Tuning a minibinder against a sigma-70 family RNA polymerase sigma factor

The target, from an Oscillospiraceae sigma-70 family RNA polymerase sigma factor: MGGIMLAIYLTLIDNEDDKKSFEDLYNQNRSKAYAIAFNILKNKTLAEEACSETFFSLAKSFQKIKNLESHKLDYYIVITVRNVSLNLLKKEKEHIKAMNLSEDIPELTDETLCDRNYDNIVDCIKRLSYTDQEILYLRITLGMRYSEISLALHISNAASRQRFQHAKDSLAKLLEKEGIYNG

The starting binder, 94 residues long: MMTLKELLNEADRLLYKYQLLEVEVIKILVDEEEPDEERVKELEEEIREIVERLKELYEEIRERVRKGPKKGKTYQLALWVLEVIEEIASFRQN

Predicted complex (target, then binder):
């Protein structure tokens, strides 16, 4: 699955050194791209589709993006996955509406991790609001900068920090309630 | 003389403008078949000016944080703003 898509992207790149560079870019950013796409689309299949389209677009533009300064490249990847995800979301809403349905698109959930024996901390994280879980994942697990989160979520830099602080506070309260975090 | 809250509001406005300018440069470099190099130079100079102002705000905010209360919403916002400015300054070490 991932290997097949990567091979397809590499066909868009002529130079062997560039193929290696793109492969590194793909491997370093695929989890970030998925997380951003899932935040917007709230659907596993759609988020995978958005990621595929994103990296296809990045491969097509590789001659231009390969020489960007590192922080500009990071921003471009975030912007690209966000734009792809928003366009896909719009098409999904229009498709449903064109089929004579007037209802909003149902909320989409990720059920990948719902039934395992978790550490007490992981169990608490799963009980947080989706918004809180997502910002913790973006900031802590993926190591995204606040400026990147701001671009990905289309919120101010101050708001991205405020959301992260809220998520941390919510987790701390839940851990304390469960007796896990006594200080 | 600006209050800490006024300093933070100016920093937030400049951080937002910084991001818009960076995105515009990226779009010119990547999306245009023949990038307008003169336009890029103009945008990069504007970015440089914003970064210099942010560095000035950084020092002023840092001093107010060191001498003021170490708690509350304004304190937390100030710490975050200082961190983001440090991050941006690291991109622009010249």
């Amino acid at each position: 699955m991932g290997g097949i898509m990567l091979a397809i992207y590499l066909t868009l790149i002529d130079n062997e050194d560039d193929k290696k560079s793109f492969e590194d870019l793909y491997n370093q950013n695929r989890s970030k791209a998925y997380a951003i796409a899932f935040n917007i689309l709230k659907n596993k299949t759609l988020a995978e589709e958005a990621c595929s389209e994103t990296f296809f677009s990045l491969a097509k533009s590789f001659q231009k993006i390969k020489n960007l300064e590192s922080h500009k490249l990071d921003y471009y990847i975030v912007i690209t996955v966000r734009n792809v995800s928003l366009n896909l979301l719009k098409k999904e809403k229009e498709h449903i509406k064109a089929m004579n349905l007037s209802e909003d698109i149902p909320e989409l959930t990720d059920e990948t991790l719902c039934d395992r024996n978790y550490d007490n901390i992981v169990d608490c994280i799963k009980r947080l609001s989706y918004t809180d879980q997502e910002i913790l994942y973006l900031r802590i697990t993926l190591g995204m900068r606040y400026s990147e989160i701001s671009l990905a979520l289309h919120i101010s830099n101050a708001a991205s920090r405020q959301r992260f602080q809220h998520a941390k506070d919510s987790l701390a309260k839940l851990l304390e309630k469960e007796g896990i975090y006594n200080g | 003389m600006m209050t800490l809250k006024e300093l933070l509001n100016e920093a937030d406005r400049l951080l937002y403008k910084y991001q818009l300018l960076e995105v515009e440069v990226i779009k010119i470099l990547v999306d245009e078949e023949e990038p307008d190099e003169e336009r890029v130079k103009e945008l990069e100079e504007e970015i440089r000016e914003i970064v210099e102002r942010l560095k000035e705000l950084y020092e002023e905010i840092r001093e107010r944080v060191r001498k003021g209360p170490k708690k509350g919403k304004t304190y937390q916002l100030a710490l975050w703003v200082l961190e983001v400015i440090e991050e941006i300054a690291s991109f622009r070490q010249n």

The site is mostly helical. One side includes the target's K64, H71, K72, Y75, Y76 and I79, and the other runs from its R145 to Q165. The binder meets them mainly with its first and third helices. All structures and binding outcomes here come from computer prediction, and none has been measured in the laboratory. Each mutant is made from the incumbent, the best design so far, and judged against it.

What happens with I to A at position 26, in the binder's first helix?

Result: A large predicted loss. I26 rests against the target's K72, Y75 and Y76, whereas the alanine mutant cannot be placed reliably. A lone methyl group probably fills too little of the space between those side chains.

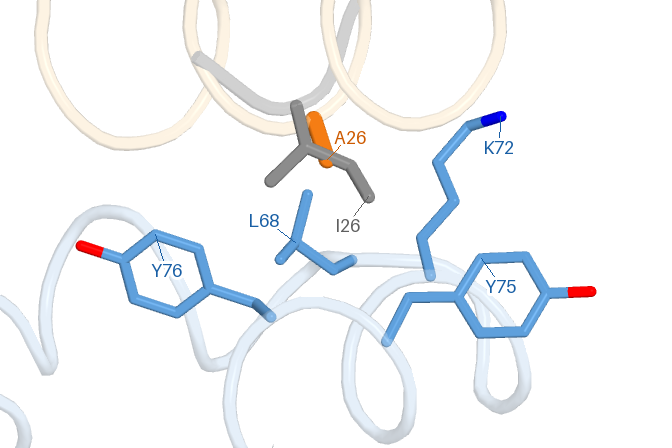
I to A at position 26, overlaid on the earlier pose, with the old side chain gray, the new one orange and target residues L68, K72, Y75 and Y76 blue. Each close-up shows one of several predicted models, with close polar atoms joined by dashes; the text counts only contacts that most of the models share.

What about V to R at neighboring position 25?

Result: The edit is predicted to be very damaging. V25 only grazes the target's K72, and with arginine no dependable binding arrangement emerges. Repulsion between the two positive side chains is a plausible cause.

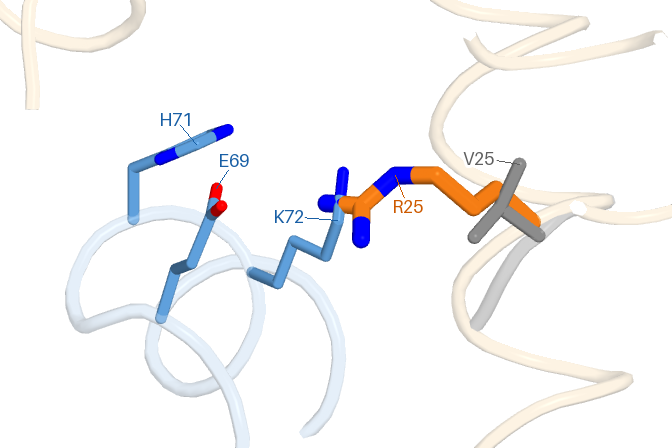
V to R at position 25, overlaid on the earlier pose near target E69, H71 and K72.

How does V to P at position 23, in the same helix, fare?

Result: It is predicted to weaken binding greatly. V23 lies against the target's I79, but the mutant's placement is uncertain. Proline lacks the backbone hydrogen bond donor that a helix uses, so it may distort the binding face.

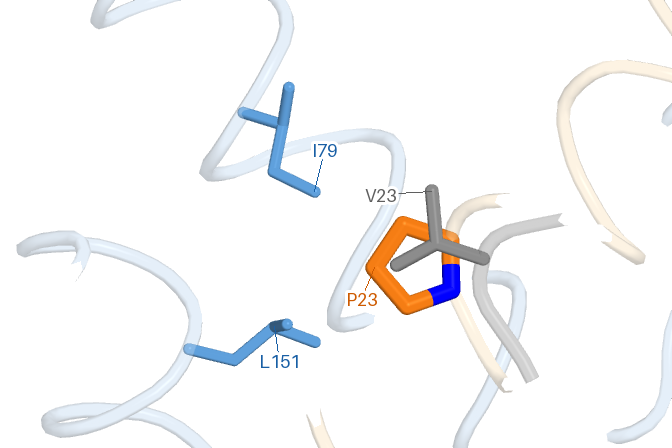
V to P at position 23, beside target I79 and L151.

What follows from F to R at position 91, in the third helix?

Result: A large predicted gain, and this mutant becomes the incumbent. F91 touches the target's H71 and R145, while arginine keeps only H71. Elsewhere, binder D12 gains hydrogen bonds to target S156 and the N157 backbone, and binder Y16 meets target S150, although binder E22 loses its salt bridge to target K72. The benefit may lie in those distant adjustments, since the local contacts do not explain it.

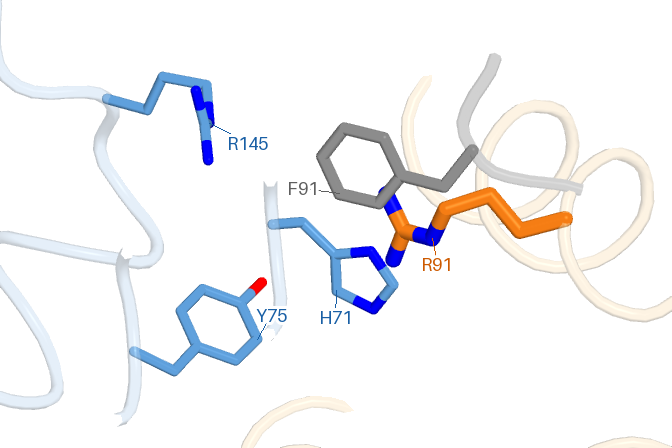
F to R at position 91, with target H71, Y75 and R145.

Does L to K at position 77, also in the third helix, matter?

Result: It is predicted to be highly damaging. L77 brushes the target's A158 and R161, but lysine finds no lasting partner. The binder shifts and its D12 loses its hydrogen bonds. A positive charge near target R161, or poorer packing within the binder, could be responsible.

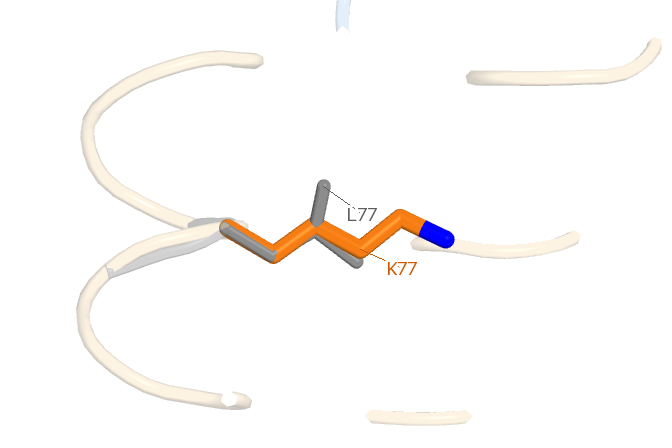
L to K at position 77, with the old binder overlaid on the new pose.

What if E to Q at loop position 32 comes with Q to I at position 76, in the third helix?

Result: A predicted loss. Residue 32 keeps its backbone hydrogen bond to the target's K64, while binder residue 76 gives up a faint contact with target R161. The binder moves, breaking hydrogen bonds from its D12 and Y16 to target S156 and H154, respectively. This mutant alone cannot separate the two edits.

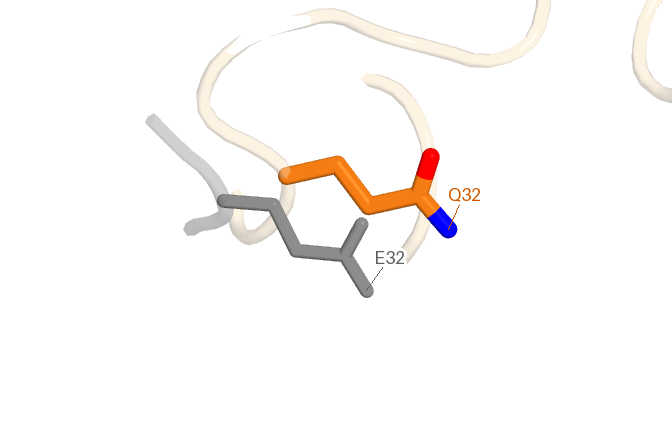
E to Q at position 32 of the binder.

What does V to D at position 84, in the third helix, do?

Result: It is predicted to strengthen binding and is carried forward. Valine has no consistent target contact, whereas aspartate forms a salt bridge with the target's R161. Binder E83 now pairs with that arginine too, and binder W80 reaches target Q162. Matching the arginine's positive charge is the likely benefit.

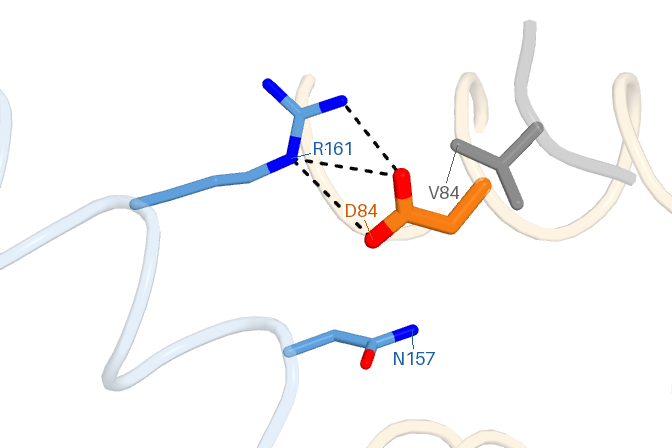
V to D at position 84, with target N157 and R161.

How do L to A at position 15, in the first helix, and R to F at position 91 fare together?

Result: The pair is predicted to be advantageous, and both edits enter the incumbent. Residue 15 only skims the target's N157, before and after. Restoring F91 sacrifices a hydrogen bond to target Y75, but replaces a positive charge near target R145 with packing against it. Binder E87 also gains a hydrogen bond to target S147. Relief of repulsion may contribute, though neither edit can take sole credit.

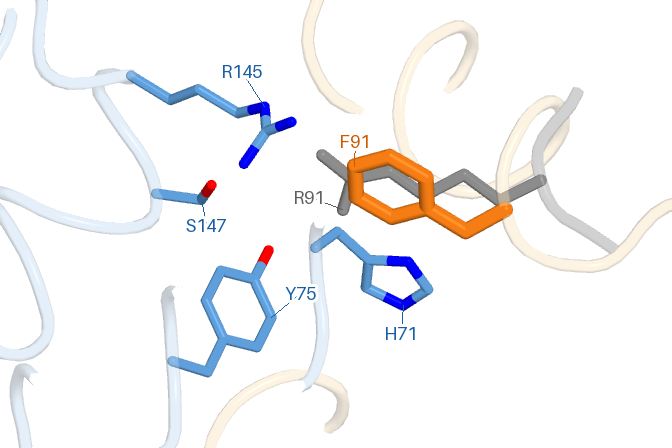
R to F at position 91, with target H71, Y75, R145 and S147.

What comes of D to N at position 31, in the first helix, plus F to R at position 91?

Result: Binding is predicted to weaken. N31 preserves the hydrogen bond to the target's Y76, but R91 again sits near target R145, and binder E87 loses its bond to target S147. Since the same arginine edit gives a predicted gain in the starting design, either its effect depends on the surrounding sequence or N31 carries a cost.

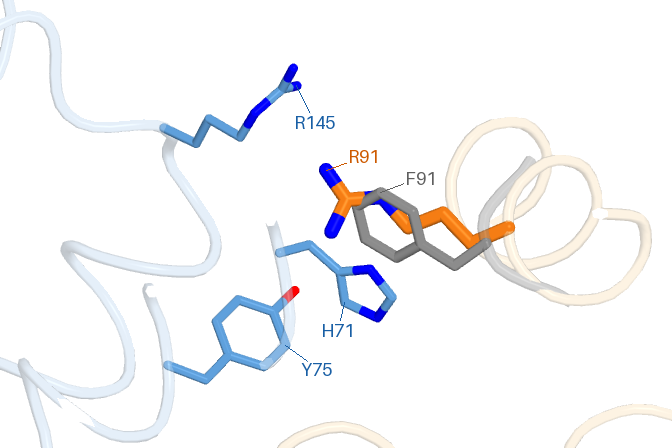
F to R at position 91, beside target H71, Y75 and R145.

What about V to G at position 23?

Result: The edit is predicted to be tolerated, and the incumbent stays. Valine's packing against the target's Y75, I79 and L151 dwindles to a light touch on I79. New contacts may compensate, as binder E22 meets target Y75 and binder K27 meets target I79. This suggests that proline's problem here is its backbone geometry more than the loss of valine.

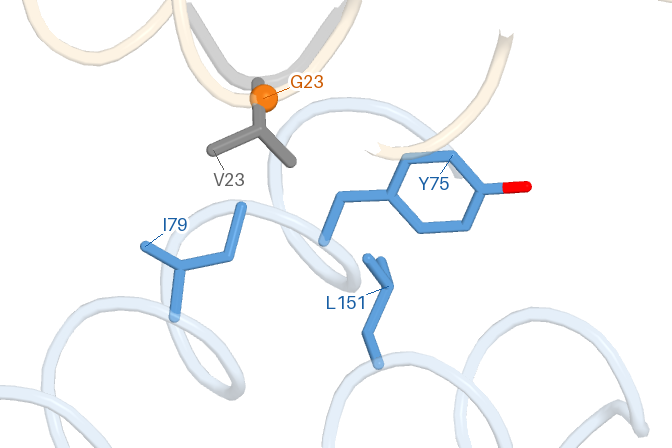
V to G at position 23, with target Y75, I79 and L151.

How does the binder respond to I to W at position 26 with D to M at position 31?

Result: A large predicted loss. Tryptophan keeps the target's K72 but trades its Y76 for L68, and methionine cannot replace the hydrogen bond from binder D31 to that tyrosine. Both edits loosen contact with target Y76, which may explain the outcome, though their shares are unknown.

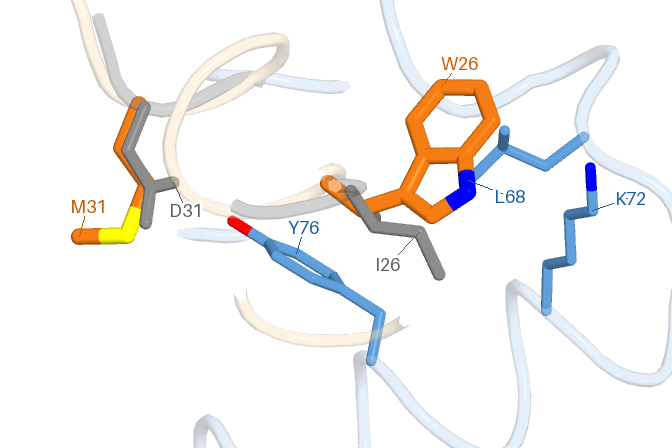
I to W at position 26 and D to M at position 31, with target L68, K72 and Y76.

What is the effect of E to I at position 22, in the first helix?

Result: It is predicted to be damaging. Glutamate's hydrogen bond to the target's H71 gives way to packing against its K72 and Y75. The added nonpolar contact apparently does not make up for the polar one.

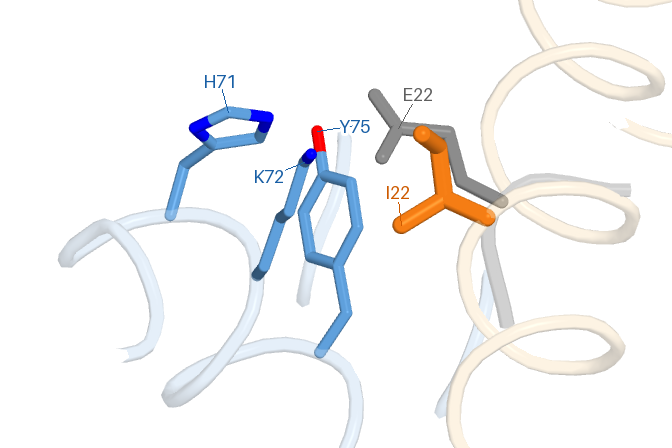
E to I at position 22, with target H71, K72 and Y75.

Does D to E at position 84 make a difference?

Result: It is predicted to weaken binding. Glutamate still touches the target's N157 and adds a hydrogen bond to its A158 backbone, but the salt bridge to target R161 disappears. With the charge unchanged, the extra methylene group probably carries the acid out of position.

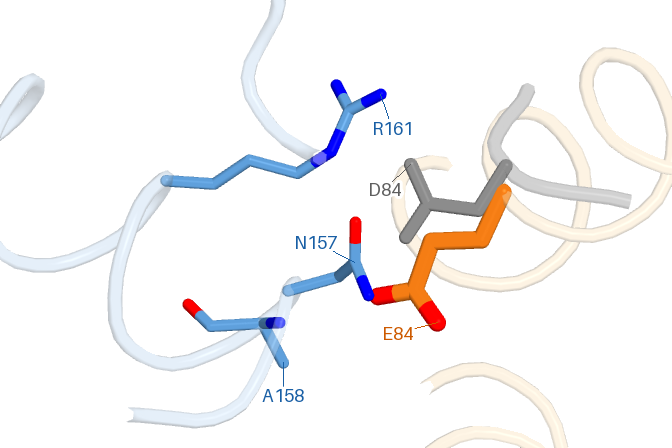
D to E at position 84, with target N157, A158 and R161.

What happens with Y to F at position 16, in the first helix?

Result: Predicted binding is essentially unchanged, so the incumbent keeps tyrosine. Removing the hydroxyl removes a hydrogen bond to the target's H154, but the ring lies against that residue and still covers target S150, L151, I155 and S156. The ring seems to do most of the work.

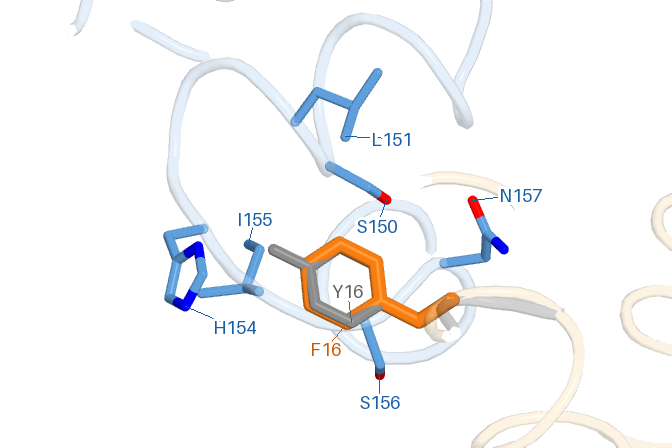
Y to F at position 16, among target S150, L151, H154, I155 and S156.

How does K to E at position 27, in the first helix, turn out?

Result: It is predicted to be neutral and is not adopted. Both side chains lean on the target's Y76, and glutamate adds a hydrogen bond to target N83 without evident benefit. The sign of the charge appears to matter little here.

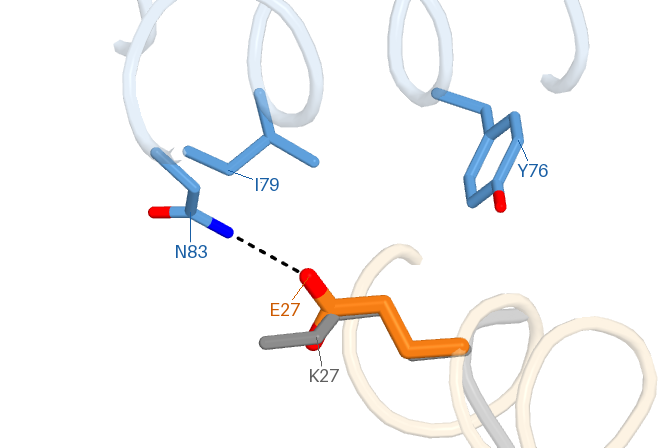
K to E at position 27, with target Y76, I79 and N83.

What if D to N at position 12 joins E to Q at position 22, both in the first helix?

Result: The predicted loss is large. D12 hydrogen bonds to the target's S156 and A158 backbone, whereas N12 hardly reaches A158. Binder residue 22 exchanges its hydrogen bond to target H71 for packing on target Y75. Carboxylates accept hydrogen bonds more strongly than amides do, which could matter at either position or both.

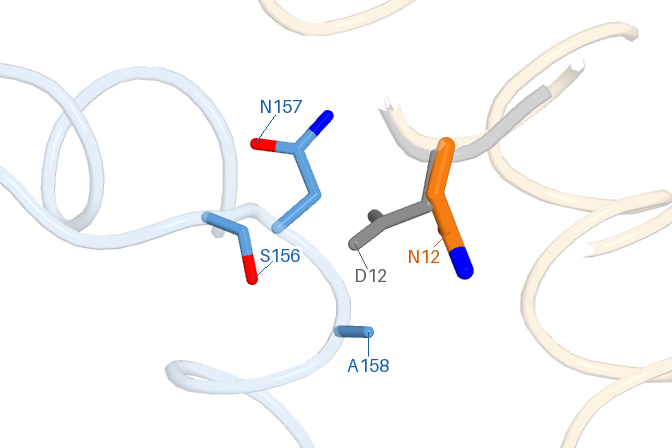
D to N at position 12, with target S156, N157 and A158.

What about combining Y to F at position 16 with E to Q at position 32?

Result: The pair is predicted to be tolerated, without displacing the incumbent. F16 retains most of the ring's contacts, and Q32 still bonds to the target's K64 through a backbone interaction. This hints that the edit at binder position 76 drives the loss in the earlier pairing, although the incumbent has changed since.

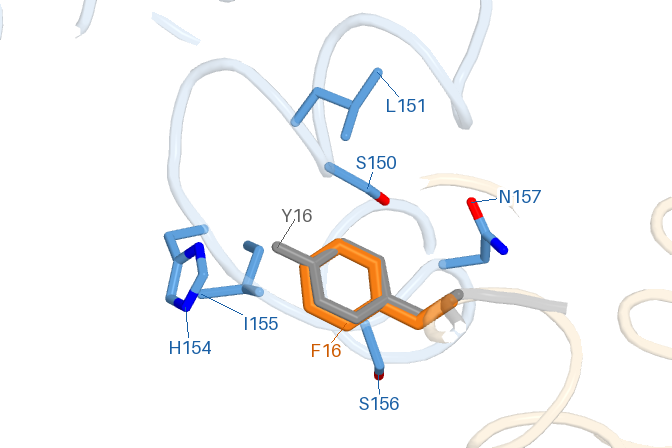
Y to F at position 16, near target S150, H154, I155 and S156.

What does W to L at position 80, in the third helix, do?

Result: It brings a predicted loss. Tryptophan spans the target's R161, Q162 and Q165, while leucine reaches only R161. The smaller side chain probably cannot cover this surface as the broad ring does.

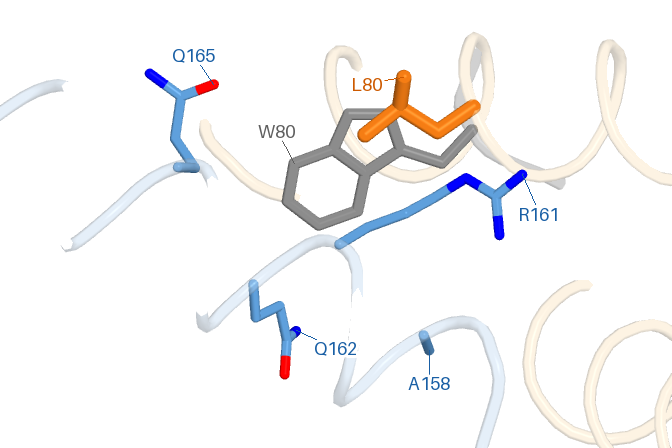
W to L at position 80, with target A158, R161, Q162 and Q165.

The best design overall differs from the start by L to A at position 15 and V to D at position 84, with position 91 back at phenylalanine. It shows a large predicted gain over the start, and its interface is modelled with confidence.

Its sequence: MMTLKELLNEADRLAYKYQLLEVEVIKILVDEEEPDEERVKELEEEIREIVERLKELYEEIRERVRKGPKKGKTYQLALWVLEDIEEIASFRQN

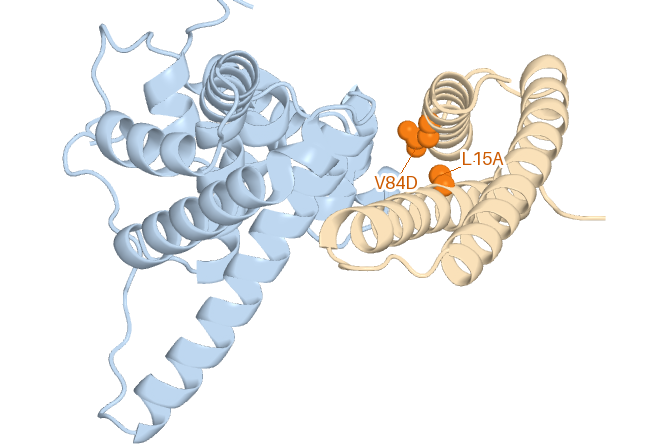
The final complex, with the target pale blue, the binder pale orange and the side chains that differ from the start as orange spheres.

Along the binder's first helix, the predictions favor a medium-sized hydrophobic side chain, I26, against the target's K72 and Y76, and an aromatic ring at position 16 beside target S150 and H154. They favor E22 as a hydrogen bond partner for target H71. Binder D12 near target S156, a polar residue at binder position 31 facing target Y76, and the binder's small A15 also look suitable, though the evidence for each comes from paired edits.

On the third helix, they favor the broad ring of W80 and the short acid D84, which join binder E83 around the target's R161. Phenylalanine suits position 91 in the best design, but the preference there may depend on context. Binder positions 23, 27 and 32 have some freedom, accepting glycine, glutamate and glutamine, respectively.

The predictions argue against proline at position 23, positive charges at 25 and 77, smaller side chains at 26 and 80, and a longer acid at 84. They also disfavor neutralizing D12 and E22 together, or pairing tryptophan at 26 with methionine at 31.